# Mutating a minibinder against a bacterial isochorismatase-like protein

The target is a bacterial protein containing an isochorismatase-like domain. The site spans loops and helices, which a 79-residue minibinder meets with its first and third helices.

Target sequence: MGRAAALGGGVSAAEPGALDVLQRERAVLIVVDLQEKLLPAIDGKERVLGSARLLIRAARELELPLVLTTQYEKGLGPAVPEVVAEAPDARPVDKVAFGCFGSEDFLARLGALPGRDQLLVAGIESHICVAQTVLGALGKGYRVHVAADAVGSRHAEDRELGLRRMERAGAVLSSTEMAVYELLGRSDGTAFKRLLPYLKDR

Starting binder: SRETEEANDRAFALSDLIVRASMAGRTAEARRYTEQFRRVAETGLVSTQVIQILYWYLTFYRPQDPEAIEVLREVLAAR

Initially, binder helix 1 pairs Glu5 and Asp9 with target Lys74, pairs Asp16 with target Lys37, and rests Phe12 against target Tyr72, Gly75 and Leu76. Helix 3 supplies mostly nonpolar contacts.

Every structure and effect on binding here comes from computation rather than experiment. Each step mutates the parent, meaning the best design so far.

## Around target Lys37, Tyr72 and Arg154

Step 1. Rank Ser15→Asp/Phe60→Leu against the parent: which is predicted to bind more strongly?

Prediction: The variant appears stronger and becomes the parent. On helix 1, Ser15 has no steady partner, whereas Asp15 forms a salt bridge with target Lys37. On helix 3, Leu60 only grazes target Arg154, giving up Phe60's packing and backbone hydrogen bond. The pose shifts: binder Phe12 reaches target Lys74 and binder Tyr61 reaches target Glu125, while binder Glu5, Val50 and Trp56 lose contacts. Neither mutation can be credited alone.

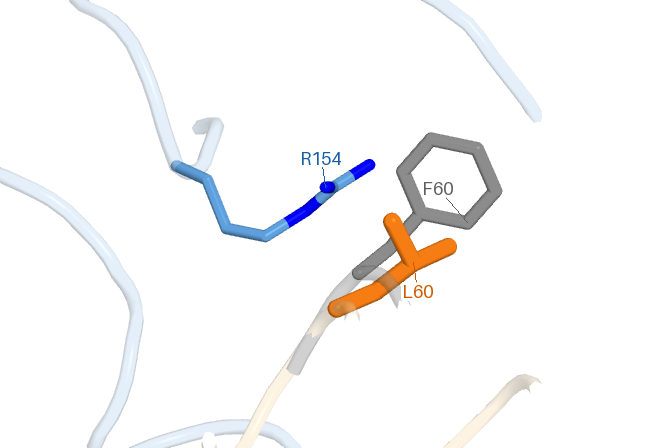
Phe60→Leu beside target Arg154, with the old side chain gray, the new one orange and the target blue. Dashes in these pictures mark polar contacts in a single prediction; the text goes by what most predictions agree on, which may be fewer bonds.

Step 2. If I introduce Phe12→Leu/Tyr61→Phe, does predicted binding go down?

Prediction: No, it holds about steady, and the parent stays. Leu12 keeps target Tyr72 and Lys74 but loses Gly75. Phe61, lacking the hydroxyl, loses the hydrogen bond to target Glu125 and contact with Ala41, yet retains Leu38 and Arg154. The remaining packing may suffice.

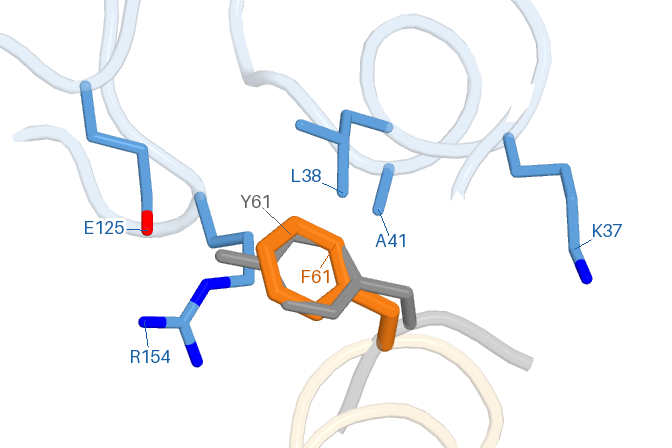
Tyr61→Phe among target Lys37, Leu38, Ala41, Glu125 and Arg154.

Step 3. How would Arg20→Glu/Leu60→Asp change engagement with the target?

Prediction: It weakens engagement and is discarded. Asp60 gains a salt bridge and backbone hydrogen bond to target Arg154. However, reversing the charge at binder position 20 removes its bridge to target Glu36, and Asp15 loses target Lys37. These losses seem to outweigh the gains.

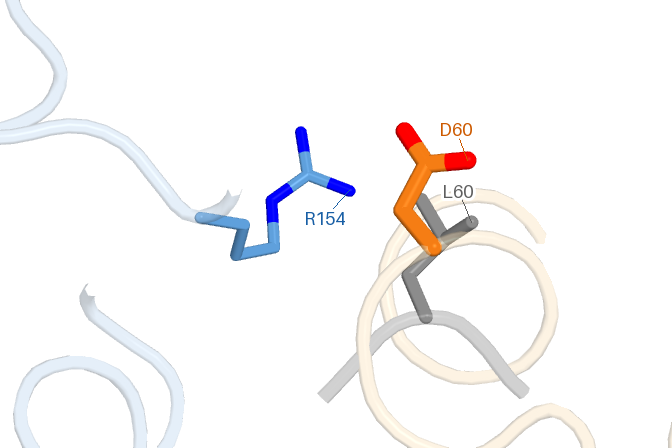
Leu60→Asp beside target Arg154.

Step 4. Which is expected to bind more strongly, Phe12→Asn or the parent?

Prediction: The parent, by far. Phe12's ring lies against target Tyr72, Lys74 and Gly75, and the variant has no reliable bound pose. A small, polar amide probably cannot cover that surface.

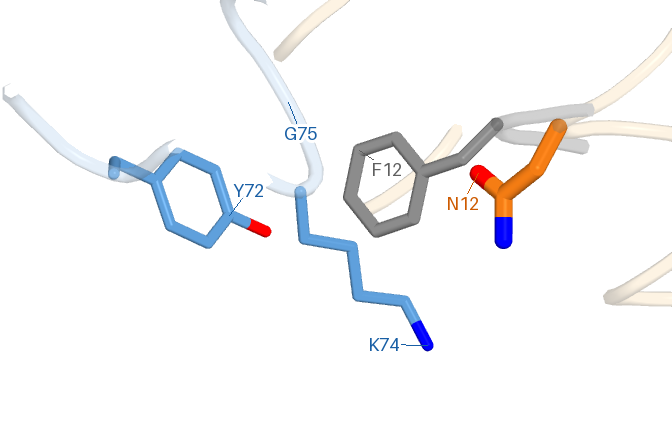
Phe12→Asn with target Tyr72, Lys74 and Gly75.

Step 5. Does introducing Asp15→Leu/Asp16→Pro lower predicted binding?

Prediction: Yes, sharply, so the parent stays. Leucine cannot reproduce Asp15's salt bridge to target Lys37. Asp16 only brushes that lysine, but proline, lacking a backbone amide hydrogen, may disrupt helix 1. With no dependable pose, both explanations are inferences.

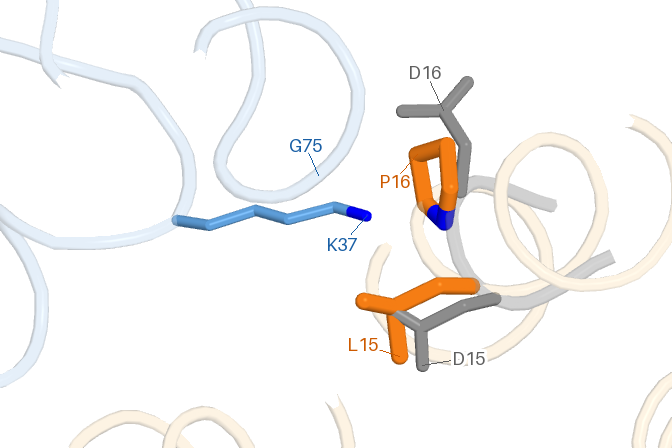
Asp15→Leu/Asp16→Pro laid onto the parent's pose, near target Lys37 and Gly75.

Step 6. What would Asp16→Trp/Ile53→Gly do to engagement?

Prediction: Engagement weakens, and the pair is dropped. Trp16 replaces a marginal contact with packing against target Glu36 and Lys37, but Gly53 loses isoleucine's contact with target Tyr72. Flexible glycine may also loosen helix 3.

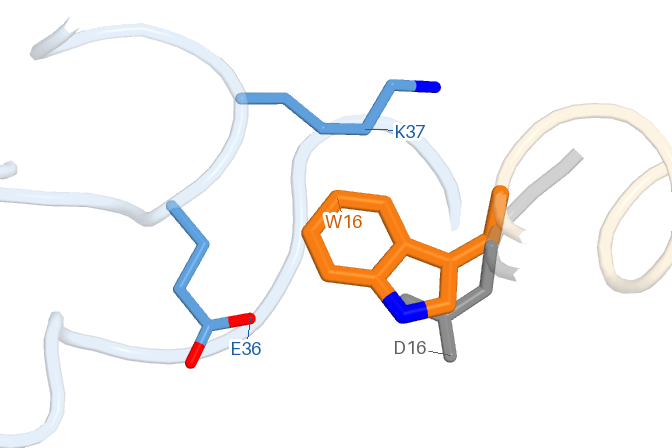
Asp16→Trp beside target Glu36 and Lys37.

Step 7. Rank Ile53→Asp against the parent: which is modelled as stronger?

Prediction: The variant, which becomes the parent. Like isoleucine, Asp53 lies against target Tyr72, but it adds a hydrogen bond. A carboxylate is a good acceptor for a tyrosine hydroxyl, which plausibly explains the gain. Elsewhere, binder Leu60 gains a backbone hydrogen bond to target Arg154, and binder Phe12 leaves Tyr72.

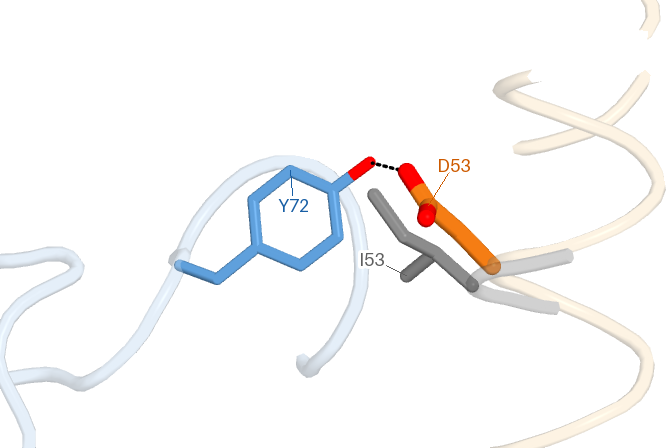
Ile53→Asp beside target Tyr72.

## The surface facing target Lys37 and Lys74

Step 8. If I introduce Asp9→Tyr/Asp15→Trp, does predicted binding fall?

Prediction: Yes, steeply, and the parent stays. Trp15 touches target Lys37, Tyr72 and Gly75 and hydrogen-bonds to Gly75's backbone, while Tyr9 finds no steady partner. The aspartates' salt bridges to target Lys74 and Lys37 vanish, as does binder Arg20's to target Glu36. Added packing apparently cannot replace this charge pairing.

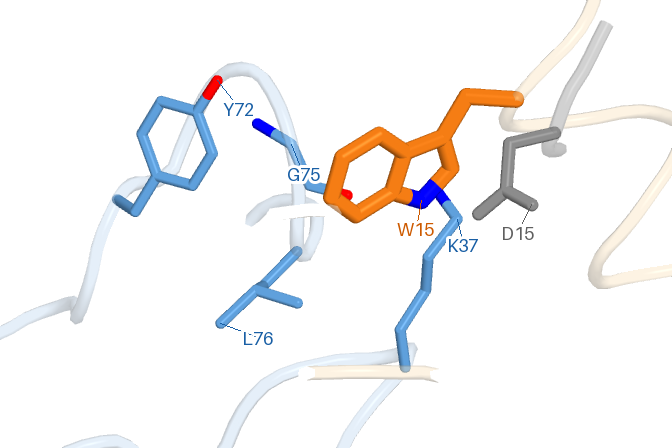
Asp15→Trp with target Lys37, Tyr72, Gly75 and Leu76, the parent laid onto the new pose.

Step 9. How would Asp15→Tyr/Val19→His affect engagement?

Prediction: It weakens engagement greatly and is discarded. In the parent, Asp15 pairs with target Lys37 and Val19 rests against it. The variant cannot be placed reliably. Losing the negative charge is a plausible cause, though polar histidine may contribute.

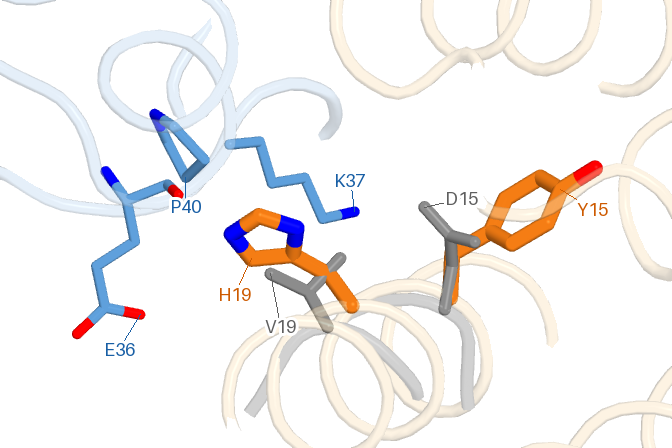
Asp15→Tyr/Val19→His on the parent's pose, with target Glu36, Lys37 and Pro40.

Step 10. Between Asp16→Gln/Tyr57→Asp and the parent, which is expected to bind better?

Prediction: The parent, by a wide margin. Its Asp16 now forms a salt bridge with target Lys37, while its Tyr57 hydrogen-bonds to that lysine's backbone and lies against target Lys37 and Leu76. The variant's pose is uncertain, but glutamine lacks the charge and aspartate probably lacks the reach.

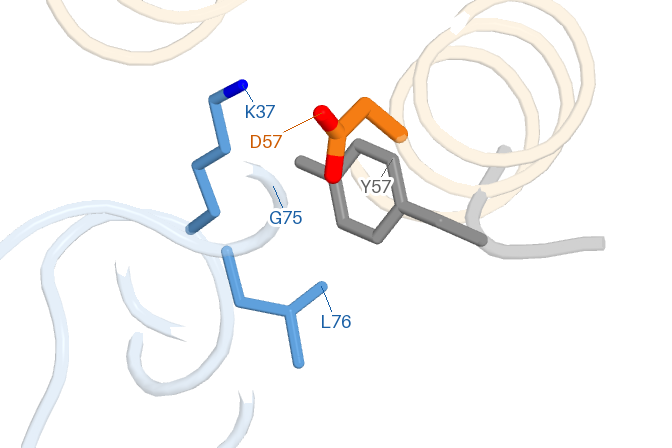
Tyr57→Asp on the parent's pose, with target Lys37, Gly75 and Leu76.

Step 11. Does predicted binding go down with Asp9→Glu/Asp16→Ala?

Prediction: Yes, severely, so neither is kept. Alanine cannot maintain Asp16's bridge to target Lys37, and the longer Glu9 may fit target Lys74 less well than Asp9 does. No trustworthy pose emerges, and the effects cannot be separated.

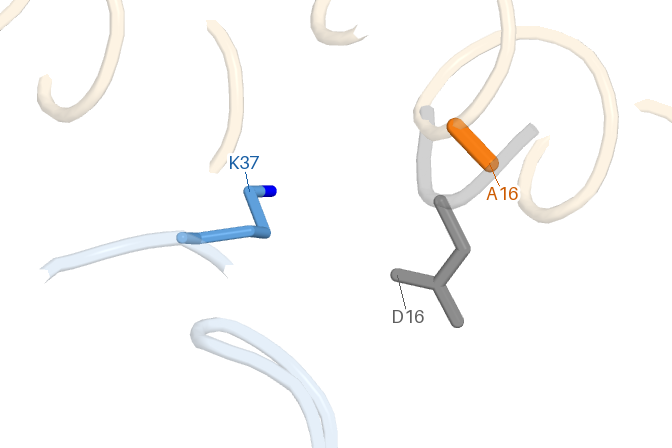
Asp16→Ala beside target Lys37.

## Aromatic and charged contacts of helices 1 and 3

Step 12. How would Phe12→Asn change engagement now that the parent carries Asp53?

Prediction: It again weakens engagement greatly and is dropped. Phe12 now touches just target Lys74 and Gly75, yet replacing it leaves no convincing pose. Its nonpolar bulk seems to matter even without target Tyr72.

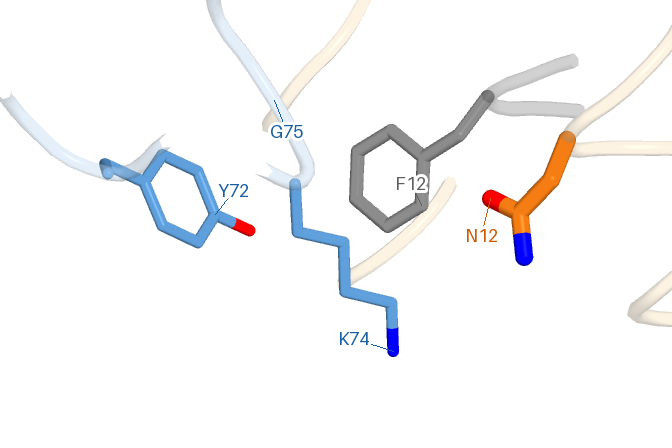
Phe12→Asn near target Tyr72, Lys74 and Gly75.

Step 13. Rank Tyr61→Phe/Pro63→Ala against the parent: which is predicted to be stronger?

Prediction: The parent is much stronger. Phenylalanine cannot make Tyr61's hydrogen bond to target Glu125, and Pro63, in a binder loop, has no lasting target contact. Since step 2 tolerates Phe61, contacts alone do not explain the variant's lack of a reliable pose. Loop shape or the different parent may matter.

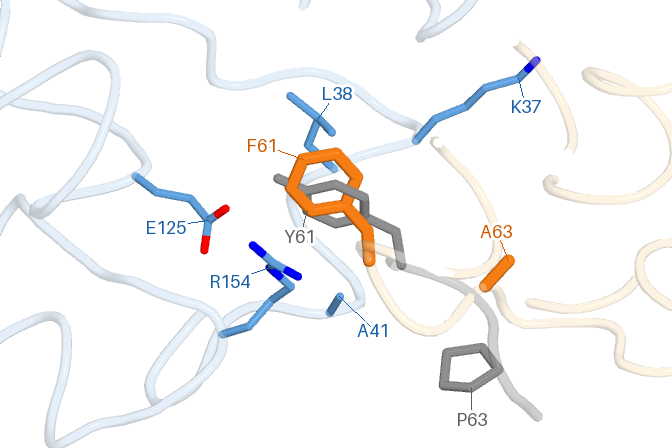
Tyr61→Phe/Pro63→Ala on the parent's pose, with target Lys37, Leu38, Ala41, Glu125 and Arg154.

Step 14. If I introduce Asp15→Val/Arg20→Gln, does predicted binding drop?

Prediction: Yes, heavily, and the parent stays. Asp15 and Arg20 complement the adjacent target charges of Lys37 and Glu36. Neutral replacements cannot form those salt bridges, which may be why no clear pose emerges.

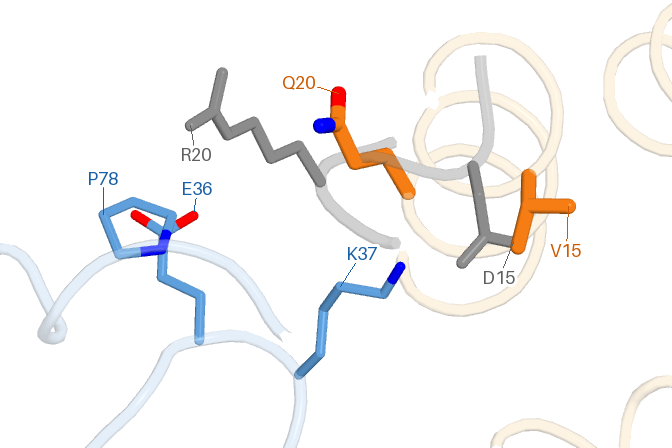
Asp15→Val/Arg20→Gln with target Glu36, Lys37 and Pro78.

Step 15. How would Asp53→Leu/Tyr61→Ser alter engagement?

Prediction: Engagement is far weaker, so neither is kept. Leucine cannot hydrogen-bond to target Tyr72 as Asp53 does, and serine is probably too short to reach Tyr61's target partners, Leu38, Ala41, Glu125 and Arg154. The variant's placement is unresolved.

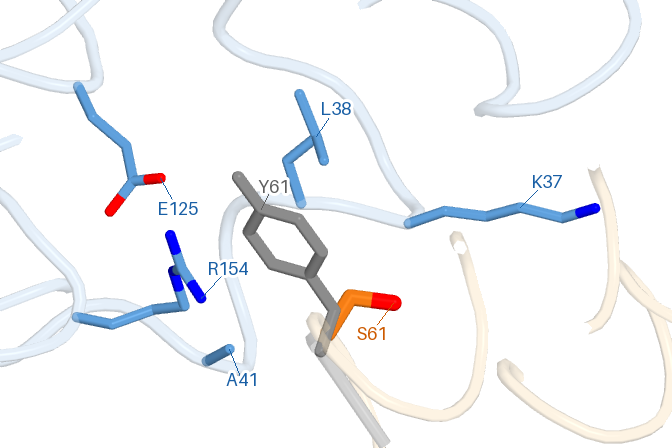
Tyr61→Ser on the parent's pose, with target Lys37, Leu38, Ala41, Glu125 and Arg154.

Step 16. Which is modelled as stronger, Asp15→Trp/Asp53→Asn or the parent?

Prediction: The parent, by far. The variant removes the charges facing target Lys37 and Tyr72 and has no dependable pose. Asparagine can still hydrogen-bond, so suspicion falls on Trp15, also present in step 8, though neither step isolates it.

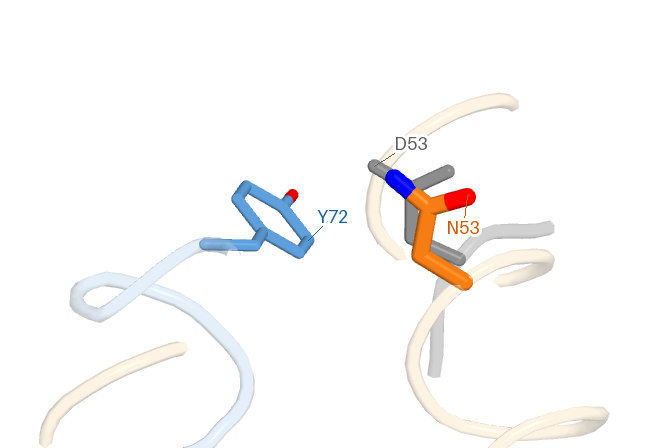
Asp53→Asn on the parent's pose, beside target Tyr72.

Step 17. Does Phe12→Ala/Leu60→Phe reduce predicted binding?

Prediction: Yes, greatly, and it is discarded. Alanine lacks the ring that covers target Lys74 and Gly75, echoing the asparagine results. Restoring Phe60 need not break Leu60's backbone hydrogen bond to target Arg154, so position 12 is the likelier cause, though no reliable pose confirms this.

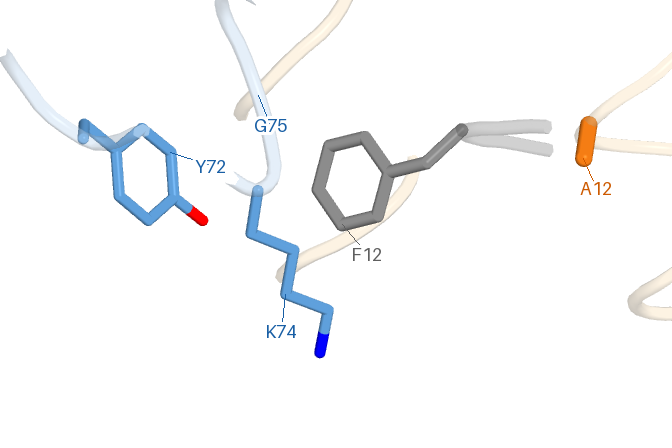
Phe12→Ala with target Tyr72, Lys74 and Gly75.

Step 18. How would Val19→Phe/Pro66→Arg change engagement?

Prediction: It strengthens engagement, and both mutations are kept. Val19 touches only target Lys37, whereas the larger Phe19 spreads across Glu36, Lys37 and Pro40. Binder position 66, in helix 4, has no steady contact before or after. The wider packing is the likelier benefit, though it is not isolated. The gain comes despite binder Asp16 losing its bridge to target Lys37 and binder Arg62 bringing a like charge near that lysine.

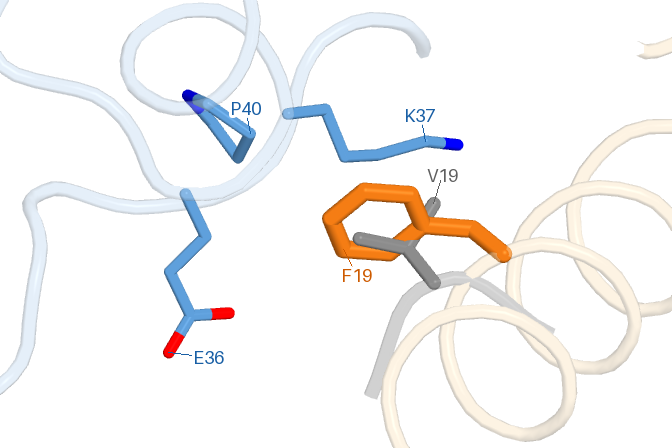
Val19→Phe with target Glu36, Lys37 and Pro40.

## The whole interface

The best design carries Ser15→Asp/Val19→Phe/Ile53→Asp/Phe60→Leu/Pro66→Arg and is predicted to bind far better than the start.

Final binder: SRETEEANDRAFALDDLIFRASMAGRTAEARRYTEQFRRVAETGLVSTQVIQDLYWYLTLYRPQDREAIEVLREVLAAR

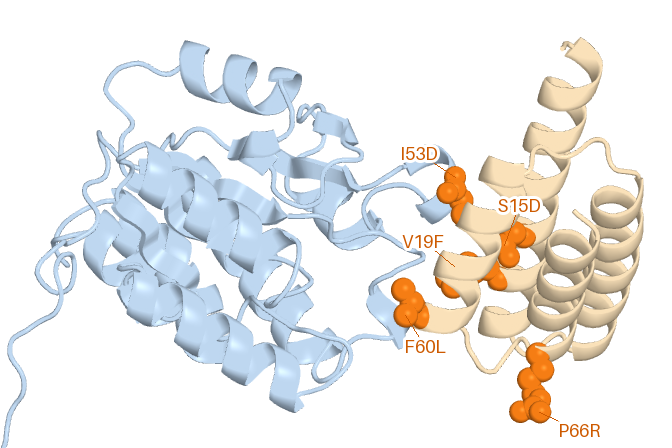
The final complex, target pale blue and binder pale orange, with side chains that differ from the start as orange spheres.

On binder helix 1, the predictions favor complementary charges: Asp9 for target Lys74, Asp15 for target Lys37 and Arg20 for target Glu36. Among these, they favor a sizeable nonpolar residue at position 12, against target Lys74 and Gly75, and an aromatic ring at 19, which joins binder Met23 on target Pro40.

On helix 3, they favor aspartate at 53 for target Tyr72, and tyrosines at 57 and 61, which combine packing with hydrogen bonds to the target's Lys37 backbone and Glu125. Leucine serves at 60, where the link to target Arg154 is a backbone hydrogen bond.

The predictions most clearly disfavor a small polar residue at position 12. Paired mutations also argue against removing the matched charges, even in exchange for more packing, against shrinking either tyrosine, and against placing proline or glycine within the contacting helices.